Client: How does a minibinder grip a surface that mixes charged side chains with greasy ones? My target is a stress-response A/B barrel domain-containing protein from Gammaproteobacteria incertae sedis.

Target sequence: MIRHIVMWGLKGDGTEGSPEQSAREMKRQLEQLPGRIPEILELKVGIADPDSESNVDIVLETSFDDWAALERYQEHPAHQEVAEYVKKVRVSRHVIDYVS

Starting binder: SEAEEVARALREFAREHGGSFEEPPPLPEDADDPDAYYTLRIERRGGVYRIEARPRDGEPIARLDAPVSEEEALRFARYIRRNILGDDI

Backbone model:
């Protein structure tokens, strides 16, 4: 099983106005992916608590059967729609992929 | 730019693995747009794997065919997504 975990720092955009608003919209879009992409075995989205020492704003935690399943997820049109939005609102991106 | 970096990486991969790299069309004038989104597509084509980088809607900005294994193609795609395209989810 492949764990794919991504963390982002966010900025607001002209339609959202703040990093917190961007995080909420991003979470909404990410949470729709399991209903559209069957390769996703598990998906959790966490928004950083403002009282924490977090230096990123939002985390995605996902699982896939193997590396080929992760690739199909990243090629999926639904993923590409969300990824295009995320690219507009993020200022940083950090990823770890590991076999579990 | 991301577009130039990904095209260079695909060219080097093809060269290193005995593949072919198609002369890319002229890069779009907005290739340096930091908000431009490019994605990869991997396809098995007979004895080779085709790897393309492209905008969601539009022509590929780079394409190669290489006689590599699925594992090697997938590893290269992960490298590109992580280090060049910043594929975000």

Consultant: It has to cover nonpolar residues such as the target's W8, W67 and V86 while accommodating acidic E71, E75 and E84 and basic K87, R90 and R93. Burying a charge without a partner is usually costly. All structures and binding effects here are computed, with a model judging each interface, and none is measured.

Client: What happens with A36→R and D88→I in the binder?

Consultant: Predicted affinity decreases. Both are loop positions: A36 makes a backbone hydrogen bond to target K87, while D88 lies against target W8 and V86 and forms salt bridges with R90 and R93. Isoleucine cannot pair with those arginines, a plausible cost, but the variant has no reliable pose and either mutation could be responsible.

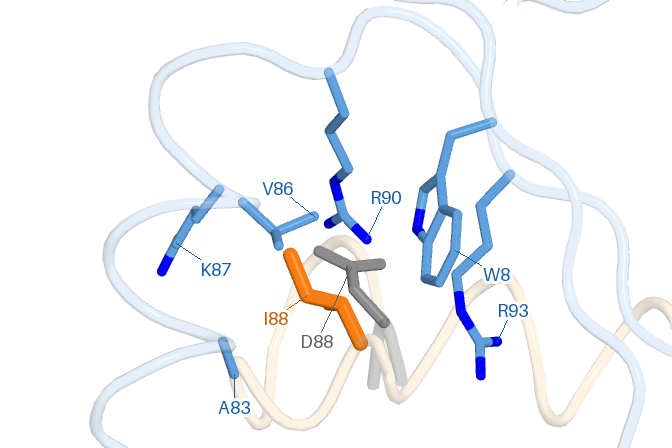
Binder D88→I near target W8, K87, R90 and R93, with the old side chain gray, the new one orange and target residues blue. Dashes in these pictures mark polar contacts in a single prediction; only those that persist from model to model count as bonds in the text.

Client: And I42→N, in the binder's second strand?

Consultant: Predicted affinity is lower. I42 rests against target E71 and makes a backbone hydrogen bond to E75. The model cannot place the variant with confidence, but I infer that small, polar asparagine is a poor cover for the nonpolar stem of E71.

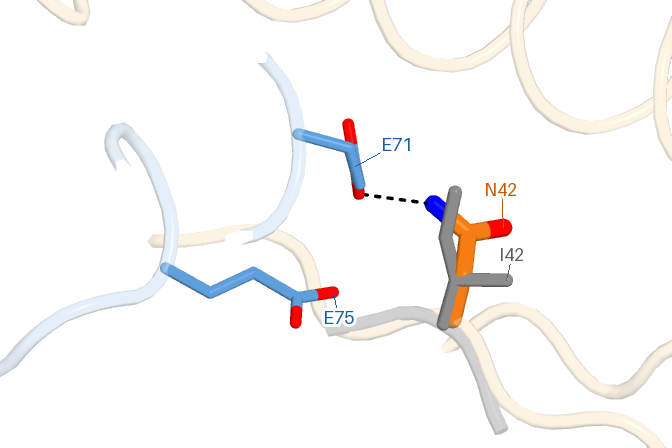
Binder I42→N beside target E71 and E75.

Client: How about R81→K with D87→F?

Consultant: The modelled interface deteriorates. R81, in the binder's second helix, forms a salt bridge with target E71 and leans on Q74; loop residue D87 has a backbone hydrogen bond to target R93. Lysine keeps the charge with less reach, and phenylalanine removes an acid near basic target residues. With the pose uncertain, either could matter.

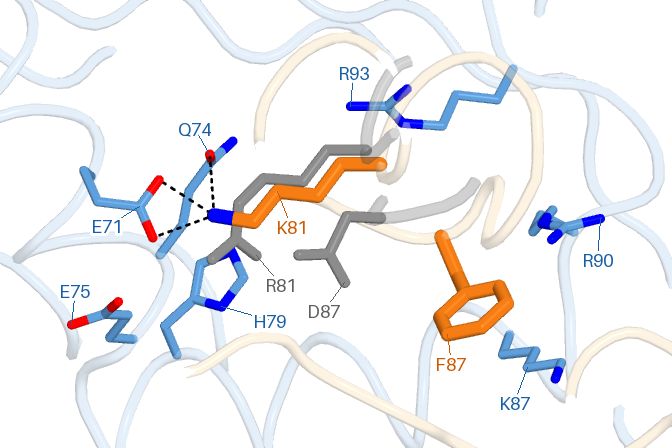
Binder R81→K and D87→F with target E71, Q74, K87, R90 and R93.

Client: What does A77→P do?

Consultant: It lowers predicted affinity sharply and leaves no dependable pose. Binder A77 only grazes target E71, but it sits in the second helix among the contact residues L74, R78 and R81. Proline lacks a backbone NH and probably distorts that helix.

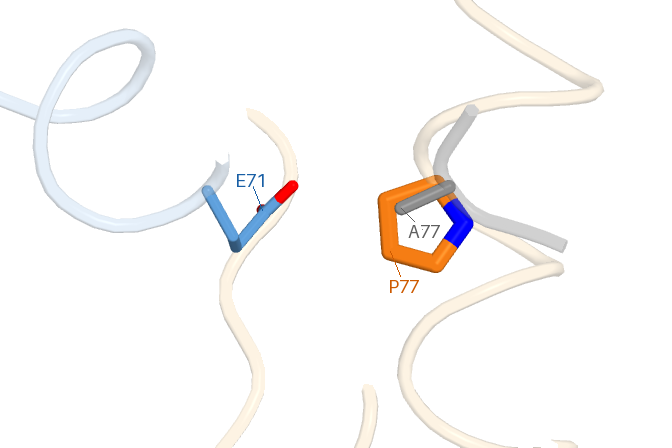
Binder A77→P near target E71.

Client: And R81→E?

Consultant: Predicted affinity is much lower. The binder's positive partner for target E71 becomes another negative charge. Repulsion is the likely reason, though the new arrangement is too uncertain to show it.

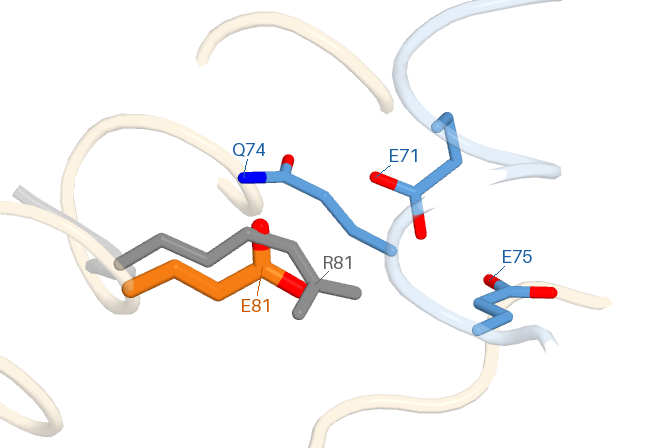
Binder R81→E, overlaid on the earlier design's pose, with target E71, Q74 and E75.

Client: What about A36→K with R82→Q?

Consultant: Predicted affinity increases, and this becomes the working design. Binder K36 keeps alanine's backbone hydrogen bond to target K87. In the second helix, Q82 lies against target V95 as arginine did and adds a hydrogen bond to D97. That bond is an appealing explanation, but neither mutation appears alone, so the credit stays with the pair.

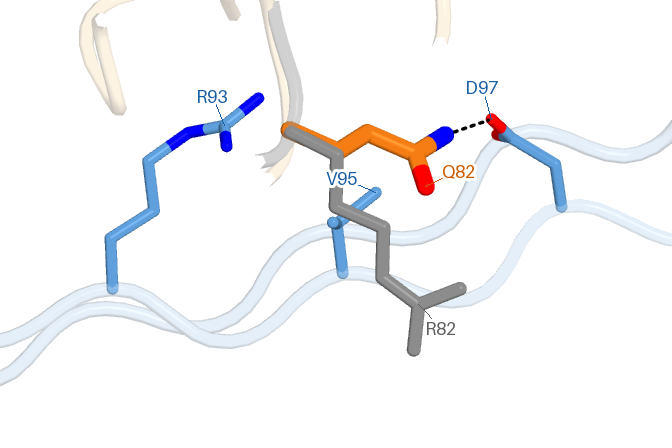
Binder R82→Q with target R93, V95 and D97.

Client: On that background, what about D35→I?

Consultant: Predicted affinity drops. Binder D35, in a loop, only brushes target K87 and K88, and isoleucine brushes just K87. Such faint contacts explain little, although an acid may suit the neighbouring lysines better than a hydrocarbon does.

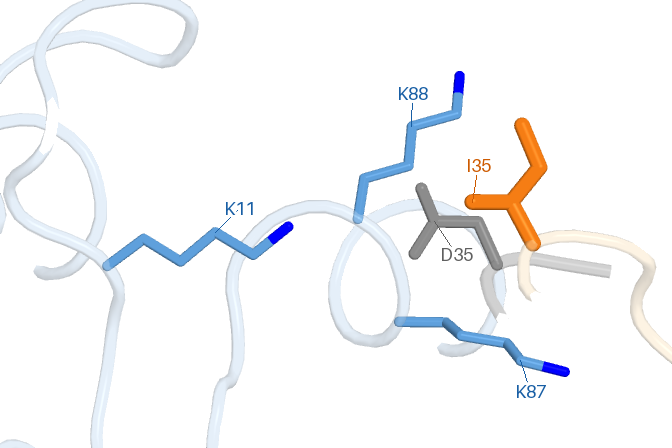
Binder D35→I near target K11, K87 and K88.

Client: And E2→I together with L85→Y?

Consultant: The modelled interface deteriorates badly, with no trustworthy placement. E2, in the binder's first helix, forms a salt bridge with target K87 that isoleucine cannot make. Loop residue L85 hardly meets target R90, and a larger tyrosine might crowd its surroundings. Their effects cannot be separated.

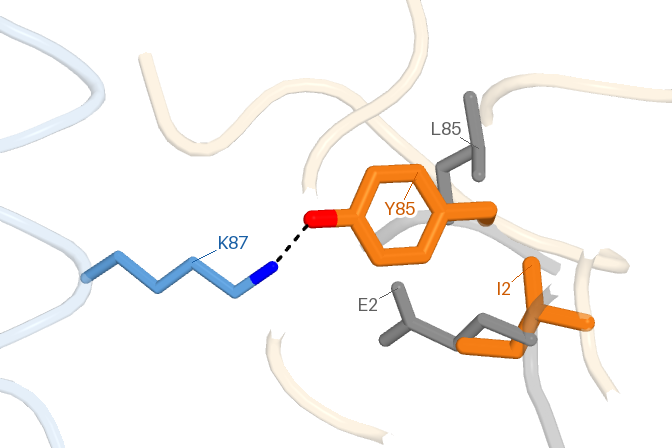
Binder L85→Y and E2→I with target K87.

Client: How does R56→N fare?

Consultant: Predicted affinity falls steeply. From a binder loop, R56 forms a salt bridge with target E84, which the shorter, neutral asparagine scarcely reaches. Binder Y37 also loses its packing against target A83, so the bridge may help seat the neighbouring residues.

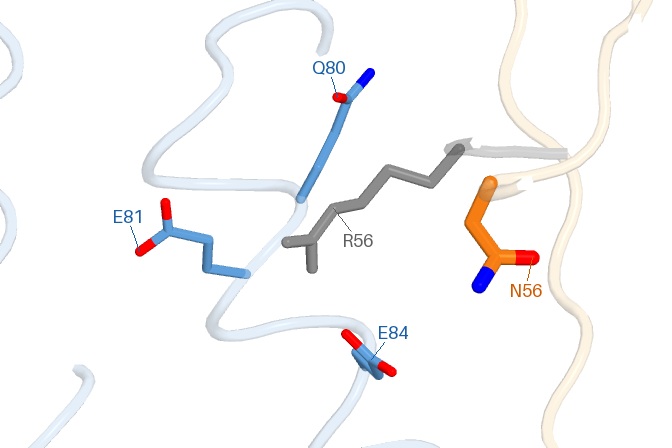
Binder R56→N with target Q80, E81 and E84.

Client: What about I42→L?

Consultant: Predicted affinity is higher, so L42 joins the working design. Leucine keeps both the packing on target E71 and the backbone hydrogen bond to E75. Unchanged contacts do not explain the gain; perhaps its different branching fits better while preserving the nonpolar character that asparagine lacks.

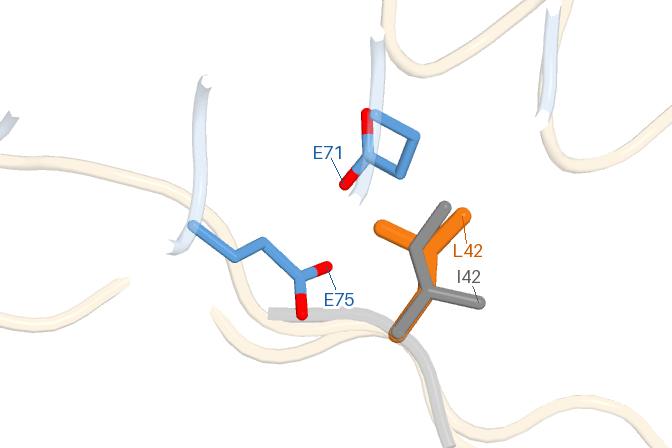
Binder I42→L beside target E71 and E75.

Client: Then K36→D with L42→H?

Consultant: There is a large decrease in predicted affinity, and the pose becomes unreliable. Aspartate reverses the charge where the binder's backbone meets target K87, and histidine puts a polar ring where leucine covers E71. The latter would echo the asparagine result, but it is not isolated here.

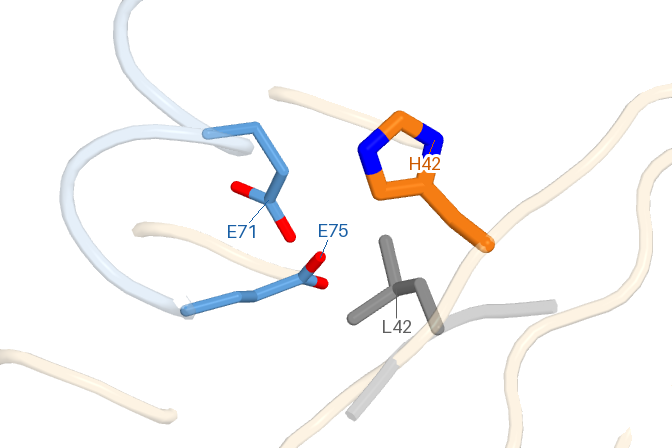
Binder L42→H beside target E71 and E75.

Client: And R78→M with I89→V?

Consultant: Predicted affinity is far lower. In the binder's second helix, methionine still rests on target W67, but lacks arginine's charge for attracting the aromatic ring. The terminal I89 nestles among target W8, H79, V82, A83 and V86, with backbone hydrogen bonds to H4, Y73 and H79. Valine keeps that packing and adds L30, but loses the Y73 bond. Poorer pocket filling could contribute, though these modest changes do not clearly explain so large a loss.

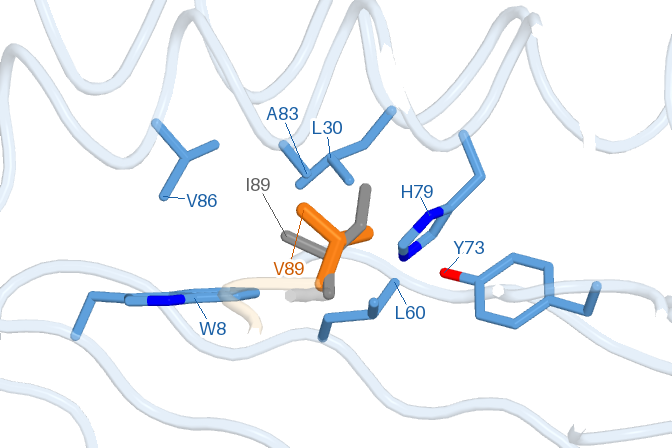
Binder I89→V among target W8, L30, Y73, H79, A83 and V86.

Client: What about L40→Y with R81→K?

Consultant: The modelled interface deteriorates severely, leaving the binder's position in doubt. L40, in the second strand, makes only glancing contact with target E75, and tyrosine may be too bulky there. Lysine again replaces the arginine paired with target E71. Both variants carrying it lose ground, but each has a second mutation.

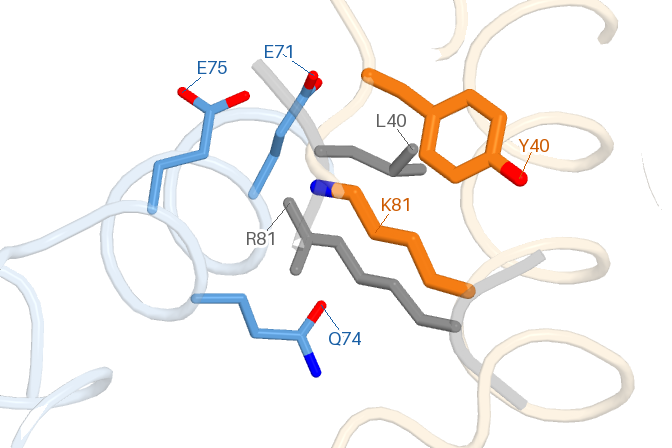
Binder R81→K and L40→Y with target E71, Q74 and E75.

Client: And L42→H with R81→Y?

Consultant: Predicted affinity decreases greatly. This replaces two binder residues that meet target E71, one through packing and one through charge. Tyrosine cannot form the salt bridge, and histidine may pack poorly, but no credible pose emerges to check either idea.

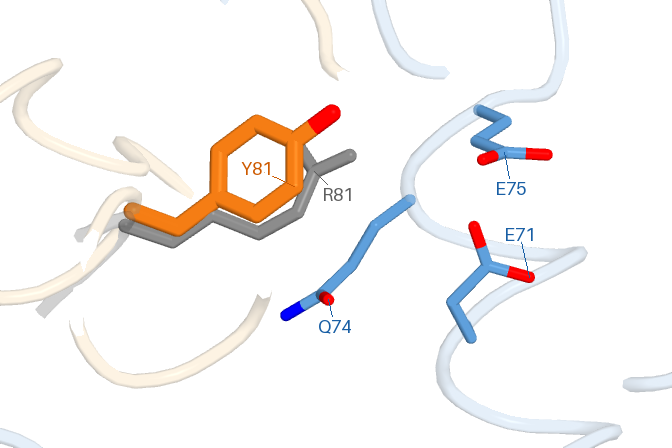
Binder R81→Y with target E71, Q74 and E75.

Client: What does G86→Q do?

Consultant: Predicted affinity is essentially unchanged, so the mutation is not kept. In the binder's last loop, glycine's backbone hydrogen bond to target R90 gives way to light contact with R90 and R93. Meanwhile binder R81 gains a backbone hydrogen bond to R93, which may offset the loss.

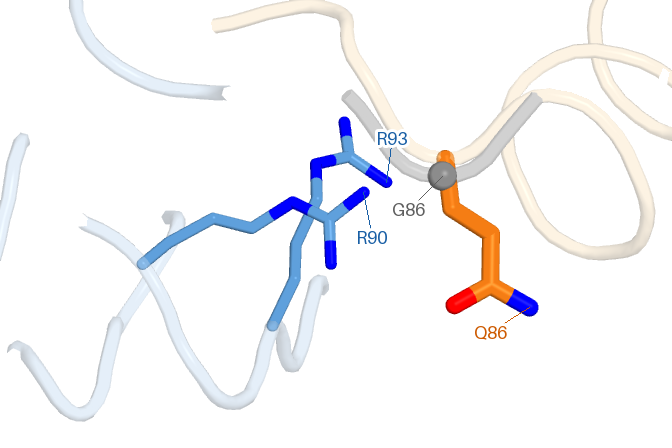
Binder G86→Q near target R90 and R93.

Client: And G86→Q combined with A53→L?

Consultant: The modelled interface improves, and both enter the working design. Binder Q86 now retains the backbone hydrogen bond to target R90, and R81 again gains one to R93. Binder E2 switches its salt bridge from target K87 to R90, while K36 loses its bond to K87 and R56 its packing on Q80. Position 53, in the third strand, has no lasting target contact before or after. Since G86→Q alone is neutral, leucine seems to help indirectly, perhaps through the binder's own packing, alone or together with glutamine.

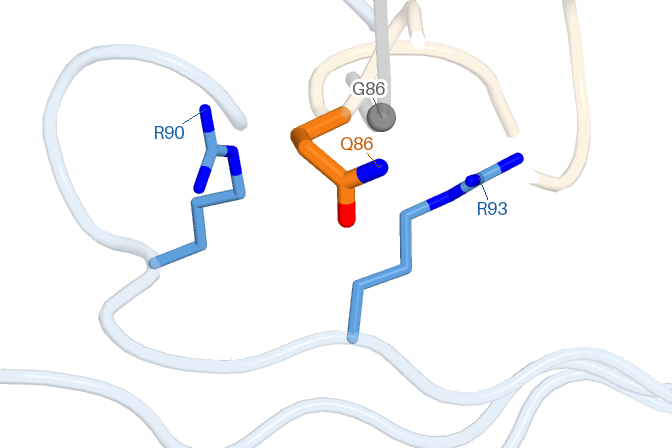
Binder G86→Q with target R90 and R93.

Client: What about R41→P with L42→M?

Consultant: Predicted affinity ends up much lower. Binder position 41 only skims target E75 either way. M42 still packs on E71 but loses the backbone hydrogen bond to E75. New backbone bonds from binder L40 to E75 and K36 to K87, plus R81 packing on E75, do not compensate. Proline may distort the strand, though methionine could also contribute.

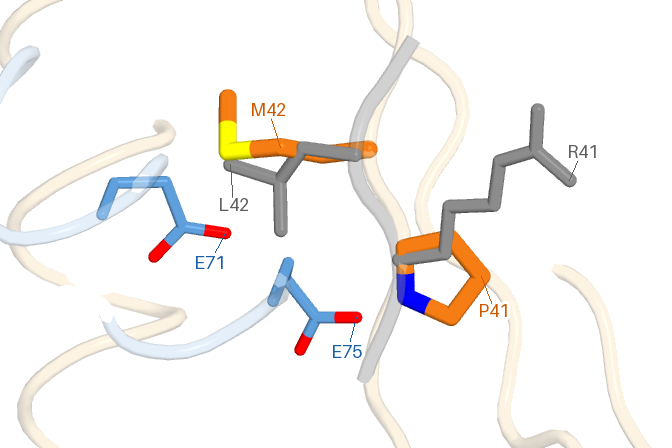
Binder L42→M and R41→P beside target E71 and E75.

Client: Which design is best overall?

Consultant: The one carrying A36→K, I42→L, A53→L, R82→Q and G86→Q. Its predicted affinity is far higher than at the start, and its interface is modelled with confidence.

Final binder: SEAEEVARALREFAREHGGSFEEPPPLPEDADDPDKYYTLRLERRGGVYRIELRPRDGEPIARLDAPVSEEEALRFARYIRQNILQDDI

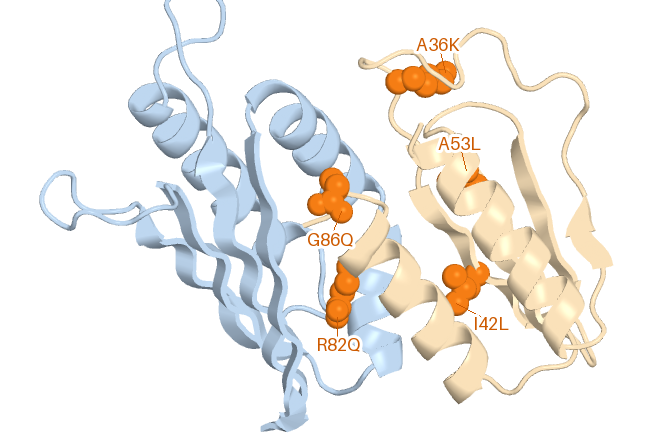
The final complex, with the target pale blue, the binder pale orange and side chains that differ from the start as orange spheres.

Client: So what does this target want from a binder?

Consultant: The predictions favor positive partners for its helical glutamates, with binder R56 at E84 and R81 at E71, plus leucine at binder position 42 against E71. Its basic patch of K87 and R90 is met by acids, finally binder E2 and D87, and by backbone hydrogen bonds that also reach R93.

The favored design also keeps binder Y37 against target Q80, A83 and E84, L74 and R78 on W67, Q82 beside V95 and D97, and I89 in the W8 pocket, although these are not individually tested. Leucine at binder position 53 appears to give indirect support.

The predictions argue against asparagine at binder positions 42 or 56, an acid at 81, isoleucine at 35, and proline within the contact helix. Paired mutations suggest further caution about proline in the second strand, histidine at 42, and replacing R81 even with lysine.